Designing an antibody Fv against a DUF3310 domain-containing protein, one question at a time

The target is a DUF3310 domain-containing protein, possibly one domain of a longer chain: MAVRALDVQEGGDHYKNLVIQPVEYIHKNGIGFCEGSAIKYLTRWRSKGGIEDLRKAKHFIDLLIEMEQGKKEAK
The binder is an antibody Fv, a VH paired with a VL, and it starts as: VH: QVQLVQSGAEVKKPGSSVKVSCKASGGTFRDYVISWVRQAPGQGLEWMGGIMVYFGTANYAQKFQGRVTITADESTSTAYMELSSLRSEDTAVYYCARLSSATYAPEFWGQGTLVTVSS VL: DIQMTQSPSSLSASVGDRVTITCRASQSDIDELNWYQQKPGKAPKLLIYAETLLQSGVPSRFSGSGSGTDFTLTISSLQPEDFATYYCQQASYTSSTFGQGTKVEIK

Predicted starting complex, target first:
Amino acid sequence: MAVRALDVQEGGDHYKNLVIQPVEYIHKNGIGFCEGSAIKYLTRWRSKGGIEDLRKAKHFIDLLIEMEQGKKEAK
Amino acid sequence: QVQLVQSGAEVKKPGSSVKVSCKASGGTFRDYVISWVRQAPGQGLEWMGGIMVYFGTANYAQKFQGRVTITADESTSTAYMELSSLRSEDTAVYYCARLSSATYAPEFWGQGTLVTVSS
Amino acid sequence: DIQMTQSPSSLSASVGDRVTITCRASQSDIDELNWYQQKPGKAPKLLIYAETLLQSGVPSRFSGSGSGTDFTLTISSLQPEDFATYYCQQASYTSSTFGQGTKVEIK
């Protein structure tokens, strides 16, 4: 598990080693705003925001649930 | 394909209000987050605020708090930005844009609406 | 509101030069940091998102770096089409701030 100098970059590298970038997955599948936000935070939390990114992902899942429940109630 | 079409240019007097519309097509409007950004002649970009359409929840830059109102109408797929108490310094091109969930950057911009405020 | 201070305000450079633009945030807990290019009469074009990632279709001579409060956009070898104004942006789904811009002019 050698870290090459070319693979080490000052800051902002939380997506560098991914085989598929979150933006590519989200865009190509037409994923909605709340779902896409949750995917982003779940993908980056270990390398950027830590537990706070997990809370953000949970927040967007909660928003999505509220939106889907509101649609059912409006029927 | 997502498209945002804004209302036409306006000439306004100081002290009046302007309401710019931004009609969306090519997606599910209720799932959008719409931002409003302006640019005065020869000046930089200035974020004014934005709205999560489904929730109707708007957020504003501190500079515009109290003068700007951002709304959305799902039945017409249209977002609105209203700026009140206009001054000559409010002369600018006003843009709406849809945010990407992956970048939180505007990924689709309206064509811009020139608002000219003159006495 | 988070303040974004960009420097320099303008610079003159020749084709082939390495150009560096910096952006400083007033606080370190920003969510996203993006870079844009804007040419006269056009809407801004996204170049870099998530501090370092290149937007699709943007040439590899553009790169972003930095973290915390200090961020940098670099153009490794300036091309004629790169003369424009560049902006940084901090962004969340509820808040955004642009830097004041950096105009890159031909020397």

Every structure and every verdict on binding below is computed; nothing has been measured in a lab. Residues are counted sequentially along each chain, so they don't follow antibody numbering schemes. Binder residues carry the label VH or VL, and the others belong to the target.

The site is mostly helical, with a loop beside it. It offers greasy and aromatic surface (Val23, Ile26, Phe33, Phe60, Leu63, Met67) next to a strongly positive patch (Lys40, Arg44, Lys48, Lys56, with Lys71 further off). In the starting model, VH lies mainly over Phe33, Leu63 and Met67, while acidic VL residues face the positive patch. Each design below changes the current lead, which at first is the starting binder.

Problem: Can I order VH arginine 30 to aspartate, VH valine 33 to arginine, VL glutamate 32 to glutamine and VL tyrosine 49 to methionine without worrying about losing binding?

Solution: Yes, binding is predicted to hold about steady, and the lead stays as it is. VH Arg30 sits against Lys71, a like charge, and Asp30 only grazes Lys71 and Met67. VH Arg33 still touches Phe33. VL Gln32 keeps contact with Lys40 but loses the salt bridges to Lys40 and Arg44, as expected of a neutral side chain. VL Met49 moves from Val23 to His27. The whole pose shifts, so gains and losses can't be assigned to single residues.

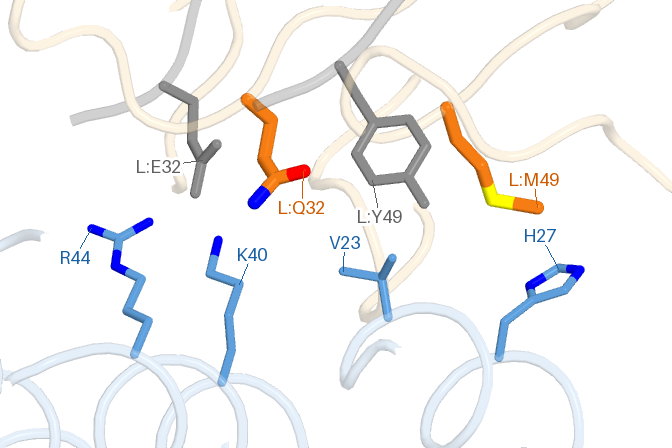
VL glutamate 32 to glutamine and VL tyrosine 49 to methionine near target Val23, His27, Lys40 and Arg44, with old side chains gray, new ones orange and target residues blue. Each close-up shows one of several predicted models, with close polar atoms joined by dashes; the discussion ignores those that don't recur across predictions.

Problem: Would a design with VH tyrosine 54 to leucine, VL tyrosine 49 to lysine, VL threonine 52 to asparagine and VL leucine 53 to glycine bind the target weaker than the current lead, or stronger?

Solution: Weaker, most likely, so none of these substitutions is kept. VH Tyr54 touches Met67 and Lys71 and hydrogen-bonds to their backbone; Leu54 reaches only Met67. On VL, Lys49 loses Val23, Asn52 gives up its hydrogen bond to the Gly12 backbone, and Gly53 no longer meets Tyr15. Glycine has no side chain to offer, which may be part of the cost, but the four changes are not separated.

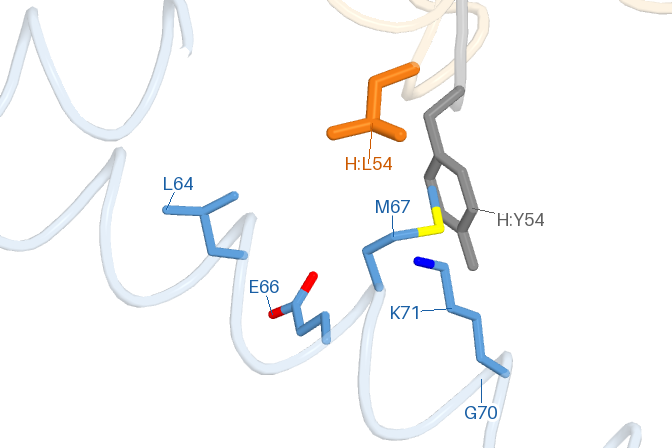
VH tyrosine 54 to leucine, with target Leu64, Glu66, Met67, Gly70 and Lys71.

Problem: Could you possibly give me your verdict on VH methionine 52 to phenylalanine: a help, a hindrance, or neither for binding the target?

Solution: A help, by prediction, and it becomes the current lead. VH Met52, in CDR-H2, has only a glancing contact with Leu63. Phe52 settles against Phe33, Cys34 and Met67. A large aromatic ring probably suits this greasy surface better, and since this is the only substitution, the predicted gain belongs to it.

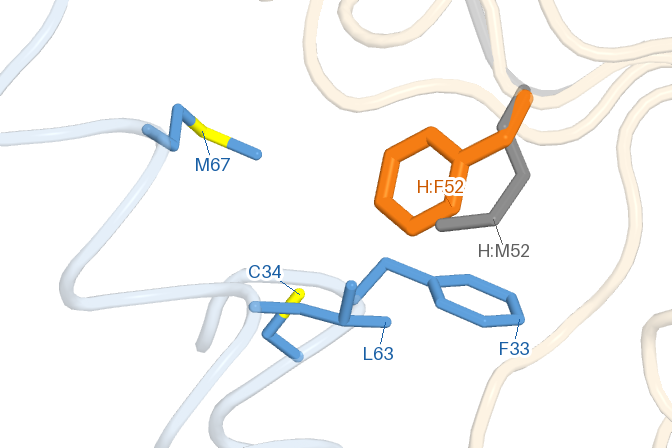
VH methionine 52 to phenylalanine, with target Phe33, Cys34, Leu63 and Met67.

Problem: Would you be so kind as to tell me whether the design with VH serine 101 to threonine, VL tyrosine 49 to phenylalanine, VL leucine 53 to methionine and VL tyrosine 93 to leucine binds the target more tightly or more loosely than the current lead does?

Solution: More loosely, the model expects, and the lead is unchanged. VH Thr101 trades Phe33 and Gly36 for Ile26. VL Phe49 stays on Val23, and VL Met53 swaps Tyr15 and Lys16 for Gln21. VL Leu93 keeps Phe33 and Phe60 but loses His59, including a hydrogen bond that leucine's side chain cannot make. VH Tyr104 also loses its hydrogen bond to Ser37. Those lost polar contacts may matter, though the group hides which substitution is responsible.

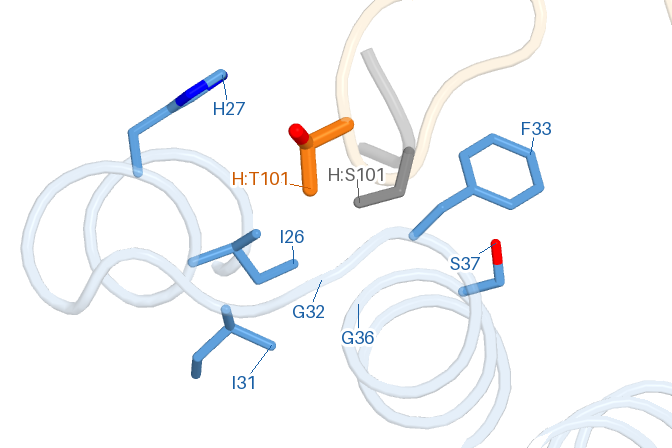
VH serine 101 to threonine, with target Ile26, His27, Ile31, Gly32, Phe33, Gly36 and Ser37.

Problem: Is the combination of VH arginine 30 to leucine, VH valine 33 to leucine, VH tyrosine 104 to histidine and VL aspartate 31 to glutamate a neutral change as far as binding goes?

Solution: No, it is predicted to be detrimental, and the lead stands. VH Leu30 loses Lys71, while VH Leu33 keeps Phe33. VH His104 holds its hydrogen bond to Ser37 but exchanges the one to Tyr41 for one to Lys40. VL Glu31 keeps the acid's salt bridges to Arg44 and Lys56 and its hydrogen bonds. With so much preserved, the contacts don't single out a cause.

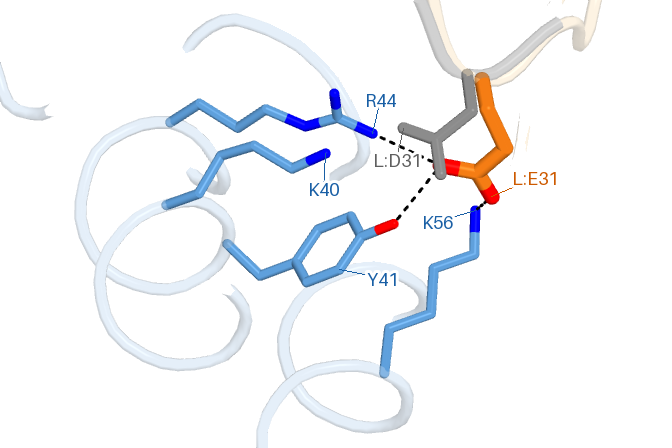
VL aspartate 31 to glutamate, with target Lys40, Tyr41, Arg44 and Lys56.

Problem: Can I order VH valine 33 to asparagine without worrying about losing binding?

Solution: No, binding likely drops, so valine stays. Both side chains touch Phe33, but with Asn33 in place the neighboring VH Phe52 loses Met67. VL Thr52 picks up Asp13, evidently without making up for it. Placing a polar group against an aromatic ring is a plausible cost. It can't be a strict rule, since arginine at this position is tolerated in the first mixed design.

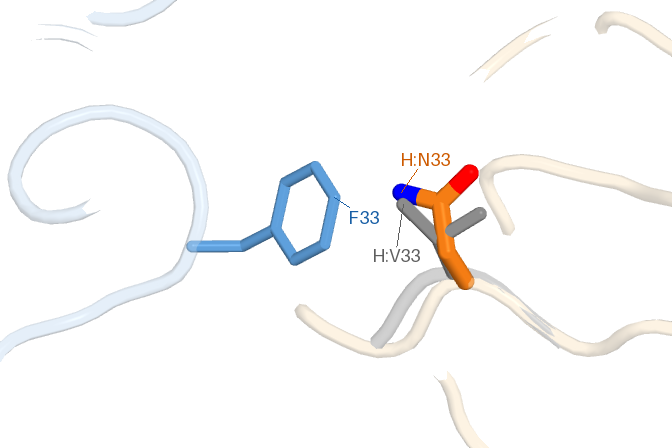
VH valine 33 to asparagine, with target Phe33.

Problem: Would the design with VH valine 53 to proline bind the target weaker than the current lead, or stronger?

Solution: Probably neither; the two are predicted to be roughly equal, and the lead keeps its valine. Residue 53 of VH has no lasting contact with the target in either form. Nearby, VH Asp31 gains Met67 and a salt bridge to Lys71, and VH Tyr32 gains Gly32, yet the prediction doesn't improve.

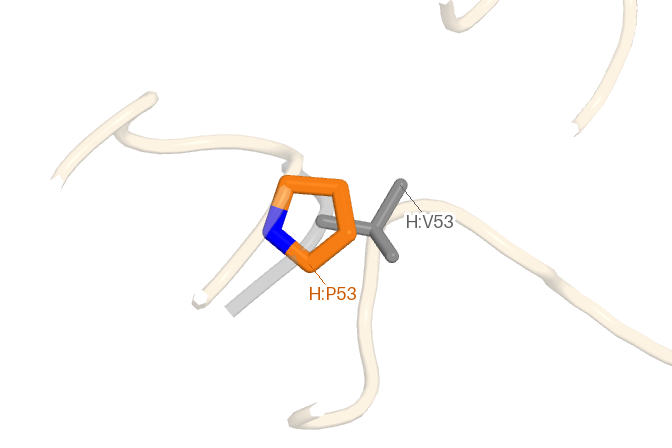
VH valine 53 to proline, where no target residue is close enough to be drawn.

Problem: Could you give me your verdict on VH phenylalanine 52 to leucine, VH tyrosine 54 to alanine, VH tyrosine 104 to glutamine and VL isoleucine 30 to phenylalanine together: a help, a hindrance, or neither?

Solution: A hindrance, by prediction, and the lead is unchanged. VH Leu52 keeps Met67 but loses Phe33 and Cys34. VH Ala54 still touches Met67. VH Gln104 retains Ser37 and loses its hydrogen bond to Tyr41. VL Phe30 makes only slight contact, now with Lys56 instead of Lys48. Three aromatic side chains on VH become smaller or non-aromatic, which probably leaves the greasy surface less well covered, though no single change can be blamed.

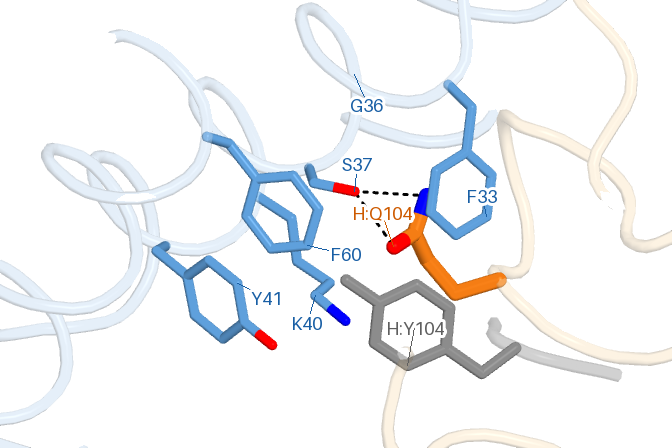
VH tyrosine 104 to glutamine, with target Phe33, Gly36, Ser37, Lys40, Tyr41 and Phe60.

Problem: Would you kindly tell me whether the design with VH leucine 99 to tryptophan binds the target more tightly or more loosely than the current lead does?

Solution: More loosely, according to the prediction, so leucine remains. VH Trp99 gains firm contact with Phe33, which Leu99 only brushes. In exchange, VH Tyr104 loses its hydrogen bond to Ser37, and VH Ser101 moves from Gly36 to Ile31 and Gly32. The likely reason is bulk: the larger side chain seems to disturb the rest of CDR-H3.

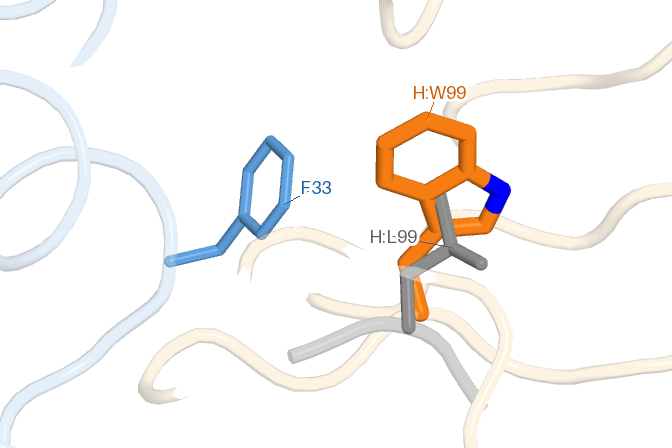
VH leucine 99 to tryptophan, with target Phe33.

Problem: Is VL threonine 52 to aspartate a neutral change as far as binding goes?

Solution: Yes, it is predicted to be neutral, and threonine stays in the lead. VL Thr52, in CDR-L2, hydrogen-bonds to the Gly11 backbone. Asp52 instead touches Gly12 and forms a salt bridge with Lys16, as an acid near a lysine can. One polar contact appears to replace another.

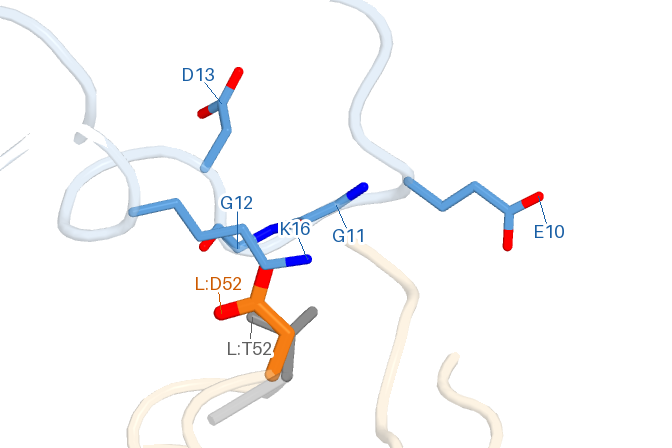
VL threonine 52 to aspartate, with target Glu10, Gly11, Gly12, Asp13 and Lys16.

Problem: Can I order VH valine 33 to alanine, VL aspartate 31 to glutamate, VL glutamate 51 to proline and VL tyrosine 93 to aspartate without worrying about losing binding?

Solution: No, a large drop is predicted, and nothing is carried forward. The model no longer places this binder reliably, so its new contacts can't be read. At stake in the lead are VH Val33 on Phe33, VL Asp31 among Tyr41, Arg44, Lys48 and Lys56, VL Glu51 in a salt bridge with Lys48, and VL Tyr93 on Phe33, His59 and Phe60. Proline cannot replace glutamate's charge, which may contribute, but the group doesn't reveal the cause.

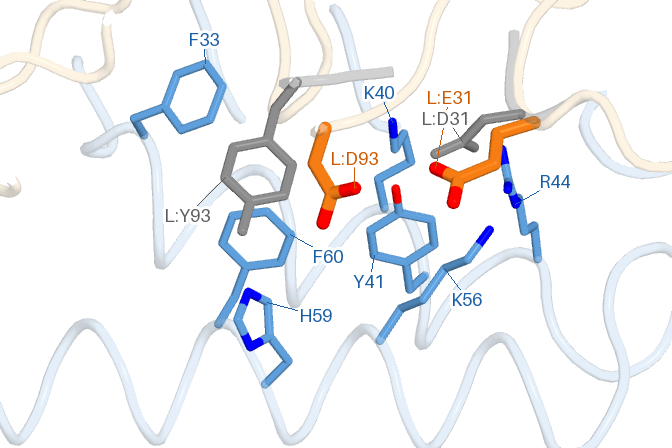
VL aspartate 31 to glutamate and VL tyrosine 93 to aspartate, laid onto the earlier design's pose, with target Phe33, Lys40, Tyr41, Arg44, Lys56, His59 and Phe60.

Problem: Would the design with VH tyrosine 54 to phenylalanine, VH serine 100 to threonine, VH threonine 103 to serine and VL glutamate 32 to threonine bind the target weaker than the current lead, or stronger?

Solution: Stronger, most likely, and all four substitutions join VH Phe52 in the new lead. VH Phe54 stays on Met67, VH Thr100 gains His27, and VH Ser103 just reaches Val23. VL Thr32 gives up the salt bridges to Lys40 and Arg44. Elsewhere, VH Ser101 leaves Phe33 and Gly36 and hydrogen-bonds to the backbone of Ile31 and Gly32, while VH Asp31 pairs with Lys71. These new polar contacts may outweigh the lost ones, but the gain belongs to the set.

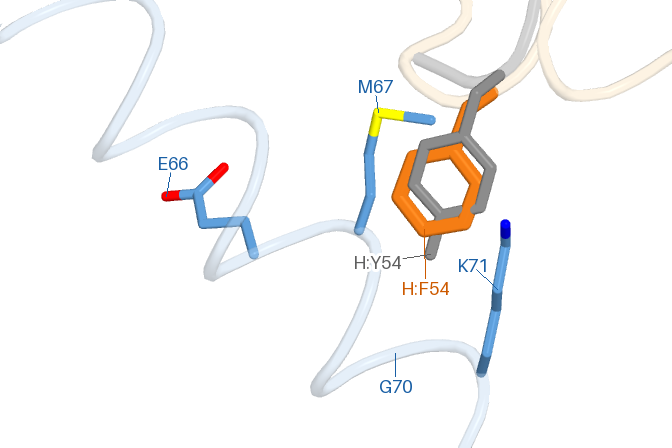
VH tyrosine 54 to phenylalanine, with target Glu66, Met67, Gly70 and Lys71.

Problem: Could I have your verdict on VH alanine 102 to threonine, VH tyrosine 104 to isoleucine, VH glutamate 107 to histidine and VL glutamate 51 to phenylalanine: a help, a hindrance, or neither?

Solution: A hindrance, and a large one by prediction, so the lead holds. Again the model finds no trustworthy placement. In the lead, VH Ala102 nestles among Val23, Ile26 and Lys40, and VH Tyr104 touches Phe33 and hydrogen-bonds to Ser37 and Tyr41. VH Glu107 only skims His27, and VL Glu51 has no lasting contact. Isoleucine's side chain cannot make Tyr104's hydrogen bonds, a likely but unisolated part of the loss.

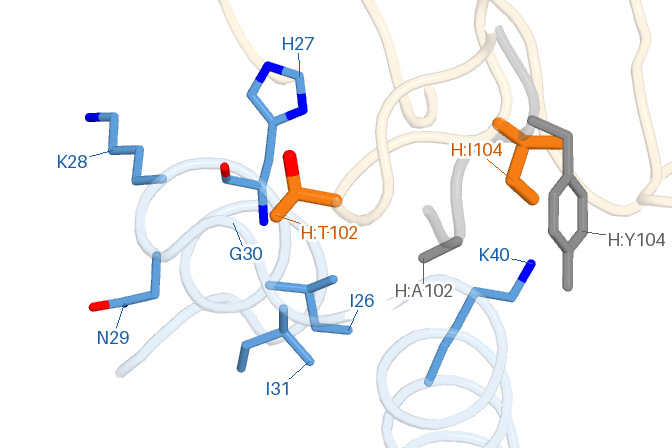
VH alanine 102 to threonine and VH tyrosine 104 to isoleucine, laid onto the earlier design's pose, with target Ile26, His27, Lys28, Asn29, Gly30, Ile31 and Lys40.

Problem: Would you tell me whether the design with VH phenylalanine 54 to tyrosine, VL isoleucine 30 to leucine, VL aspartate 31 to asparagine and VL alanine 50 to serine binds the target more tightly or more loosely than the current lead does?

Solution: Much more loosely, the model predicts, and the lead is kept. VH Tyr54 still meets Met67, and VL Ser50 still meets Val23. The clear change is at VL 31: Asp31 has salt bridges to Lys40 and Arg44 and hydrogen bonds to Tyr41, Arg44 and Lys48, whereas Asn31 makes only faint contacts. VL Leu30 also loses a backbone hydrogen bond to Lys48. Asparagine carries no charge to answer the positive patch, which is probably important here, though not proven by a grouped design.

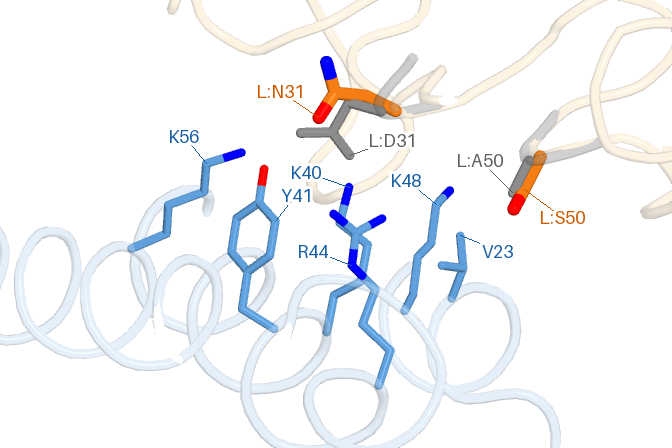
VL aspartate 31 to asparagine and VL alanine 50 to serine, with target Val23, Lys40, Tyr41, Arg44, Lys48 and Lys56.

Problem: Is VH threonine 28 to serine a neutral change as far as binding goes?

Solution: Yes, neutral by prediction, and threonine stays. Neither side chain has a lasting contact with the target, and the two are chemically similar, so little change is expected.

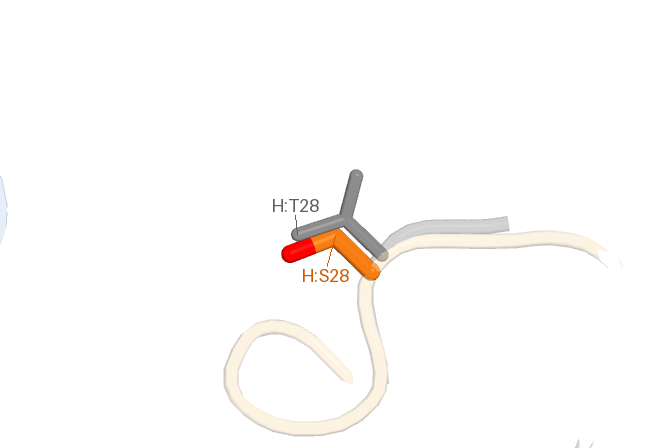
VH threonine 28 to serine, where no target residue is close enough to be drawn.

Problem: Can I order VH valine 53 to proline, now in the newer lead, without worrying about losing binding?

Solution: Yes, binding should hold about steady in the model, as it does in the earlier background, and the lead keeps valine. Position 53 still has no lasting contact. VH Arg30 comes near Lys71, a like charge, and VH Tyr32 reaches Phe33, with no clear net effect.

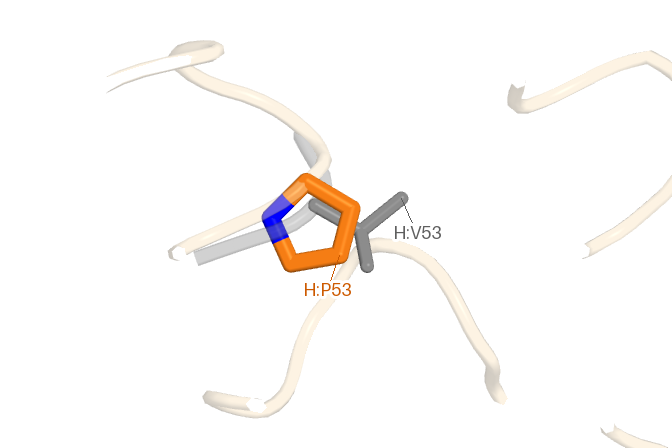
VH valine 53 to proline in the newer lead, where no target residue is close enough to be drawn.

Problem: Would the design with VL tyrosine 93 to serine bind the target weaker than the current lead, or stronger?

Solution: Probably neither; the prediction is roughly equal, and tyrosine stays. VL Ser93 still touches Phe33 and Phe60, as Tyr93 does. The aromatic ring therefore seems dispensable here, at least in this background.

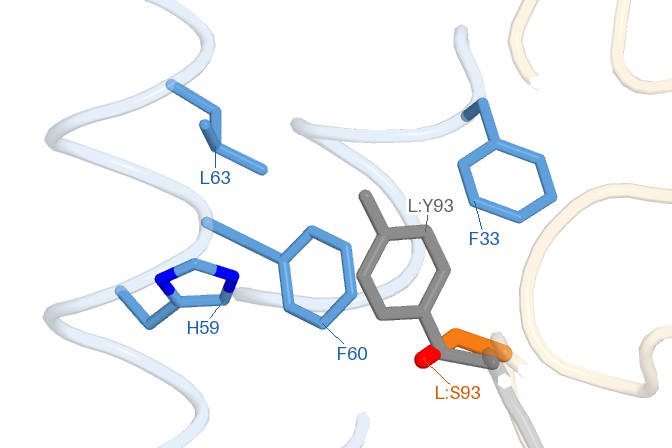
VL tyrosine 93 to serine, with target Phe33, His59, Phe60 and Leu63.

The best design overall is the one carrying VH Phe52, Phe54, Thr100 and Ser103 with VL Thr32. It is predicted to bind far more strongly than the starting binder, and its modelled interface earns moderate confidence: VH: QVQLVQSGAEVKKPGSSVKVSCKASGGTFRDYVISWVRQAPGQGLEWMGGIFVFFGTANYAQKFQGRVTITADESTSTAYMELSSLRSEDTAVYYCARLTSASYAPEFWGQGTLVTVSS VL: DIQMTQSPSSLSASVGDRVTITCRASQSDIDTLNWYQQKPGKAPKLLIYAETLLQSGVPSRFSGSGSGTDFTLTISSLQPEDFATYYCQQASYTSSTFGQGTKVEIK

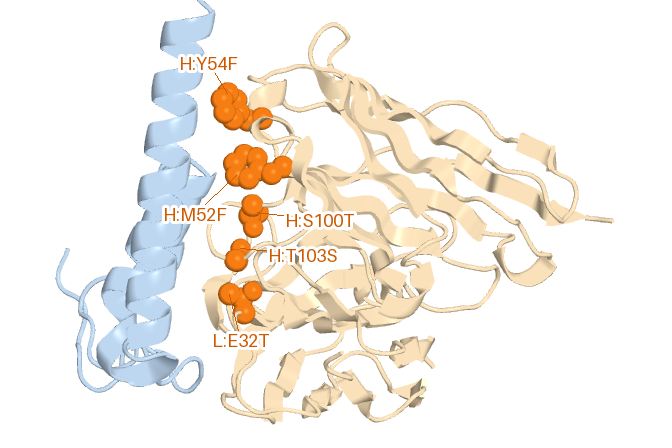
The whole final complex, target pale blue and binder pale orange, with the side chains that differ from the start as orange spheres.

What does this target want from a binder? The predictions favor an aromatic, greasy VH surface over Phe33, Cys34 and Met67. Phenylalanine at VH 52 has the clearest support, because it helps on its own. Phenylalanine at VH 54 fits the same picture but arrives in a group. At VH 33, a compact greasy valine is favored over asparagine. VH Tyr104 pairs an aromatic ring with hydrogen bonds to Ser37 and Tyr41; histidine, glutamine and isoleucine there all appear in weaker designs, though never alone.

On VL, the predictions favor an acid at position 31 facing Lys40, Arg44 and Lys48. Aspartate is the safest choice, since both glutamate and asparagine occur only in weaker groups. An acid at VL 32 seems unnecessary, as neither group that removes it is predicted to lose binding. VL 52 and 93 and VH 28 and 53 tolerate the single substitutions tried, so they offer freedom more than leverage.

What to avoid is bulk at VH 99, where tryptophan is predicted to hurt, and wholesale changes across CDR-H3 or around VL Asp31. VL 51 remains an open question, because both of its replacements sit in designs the model cannot place.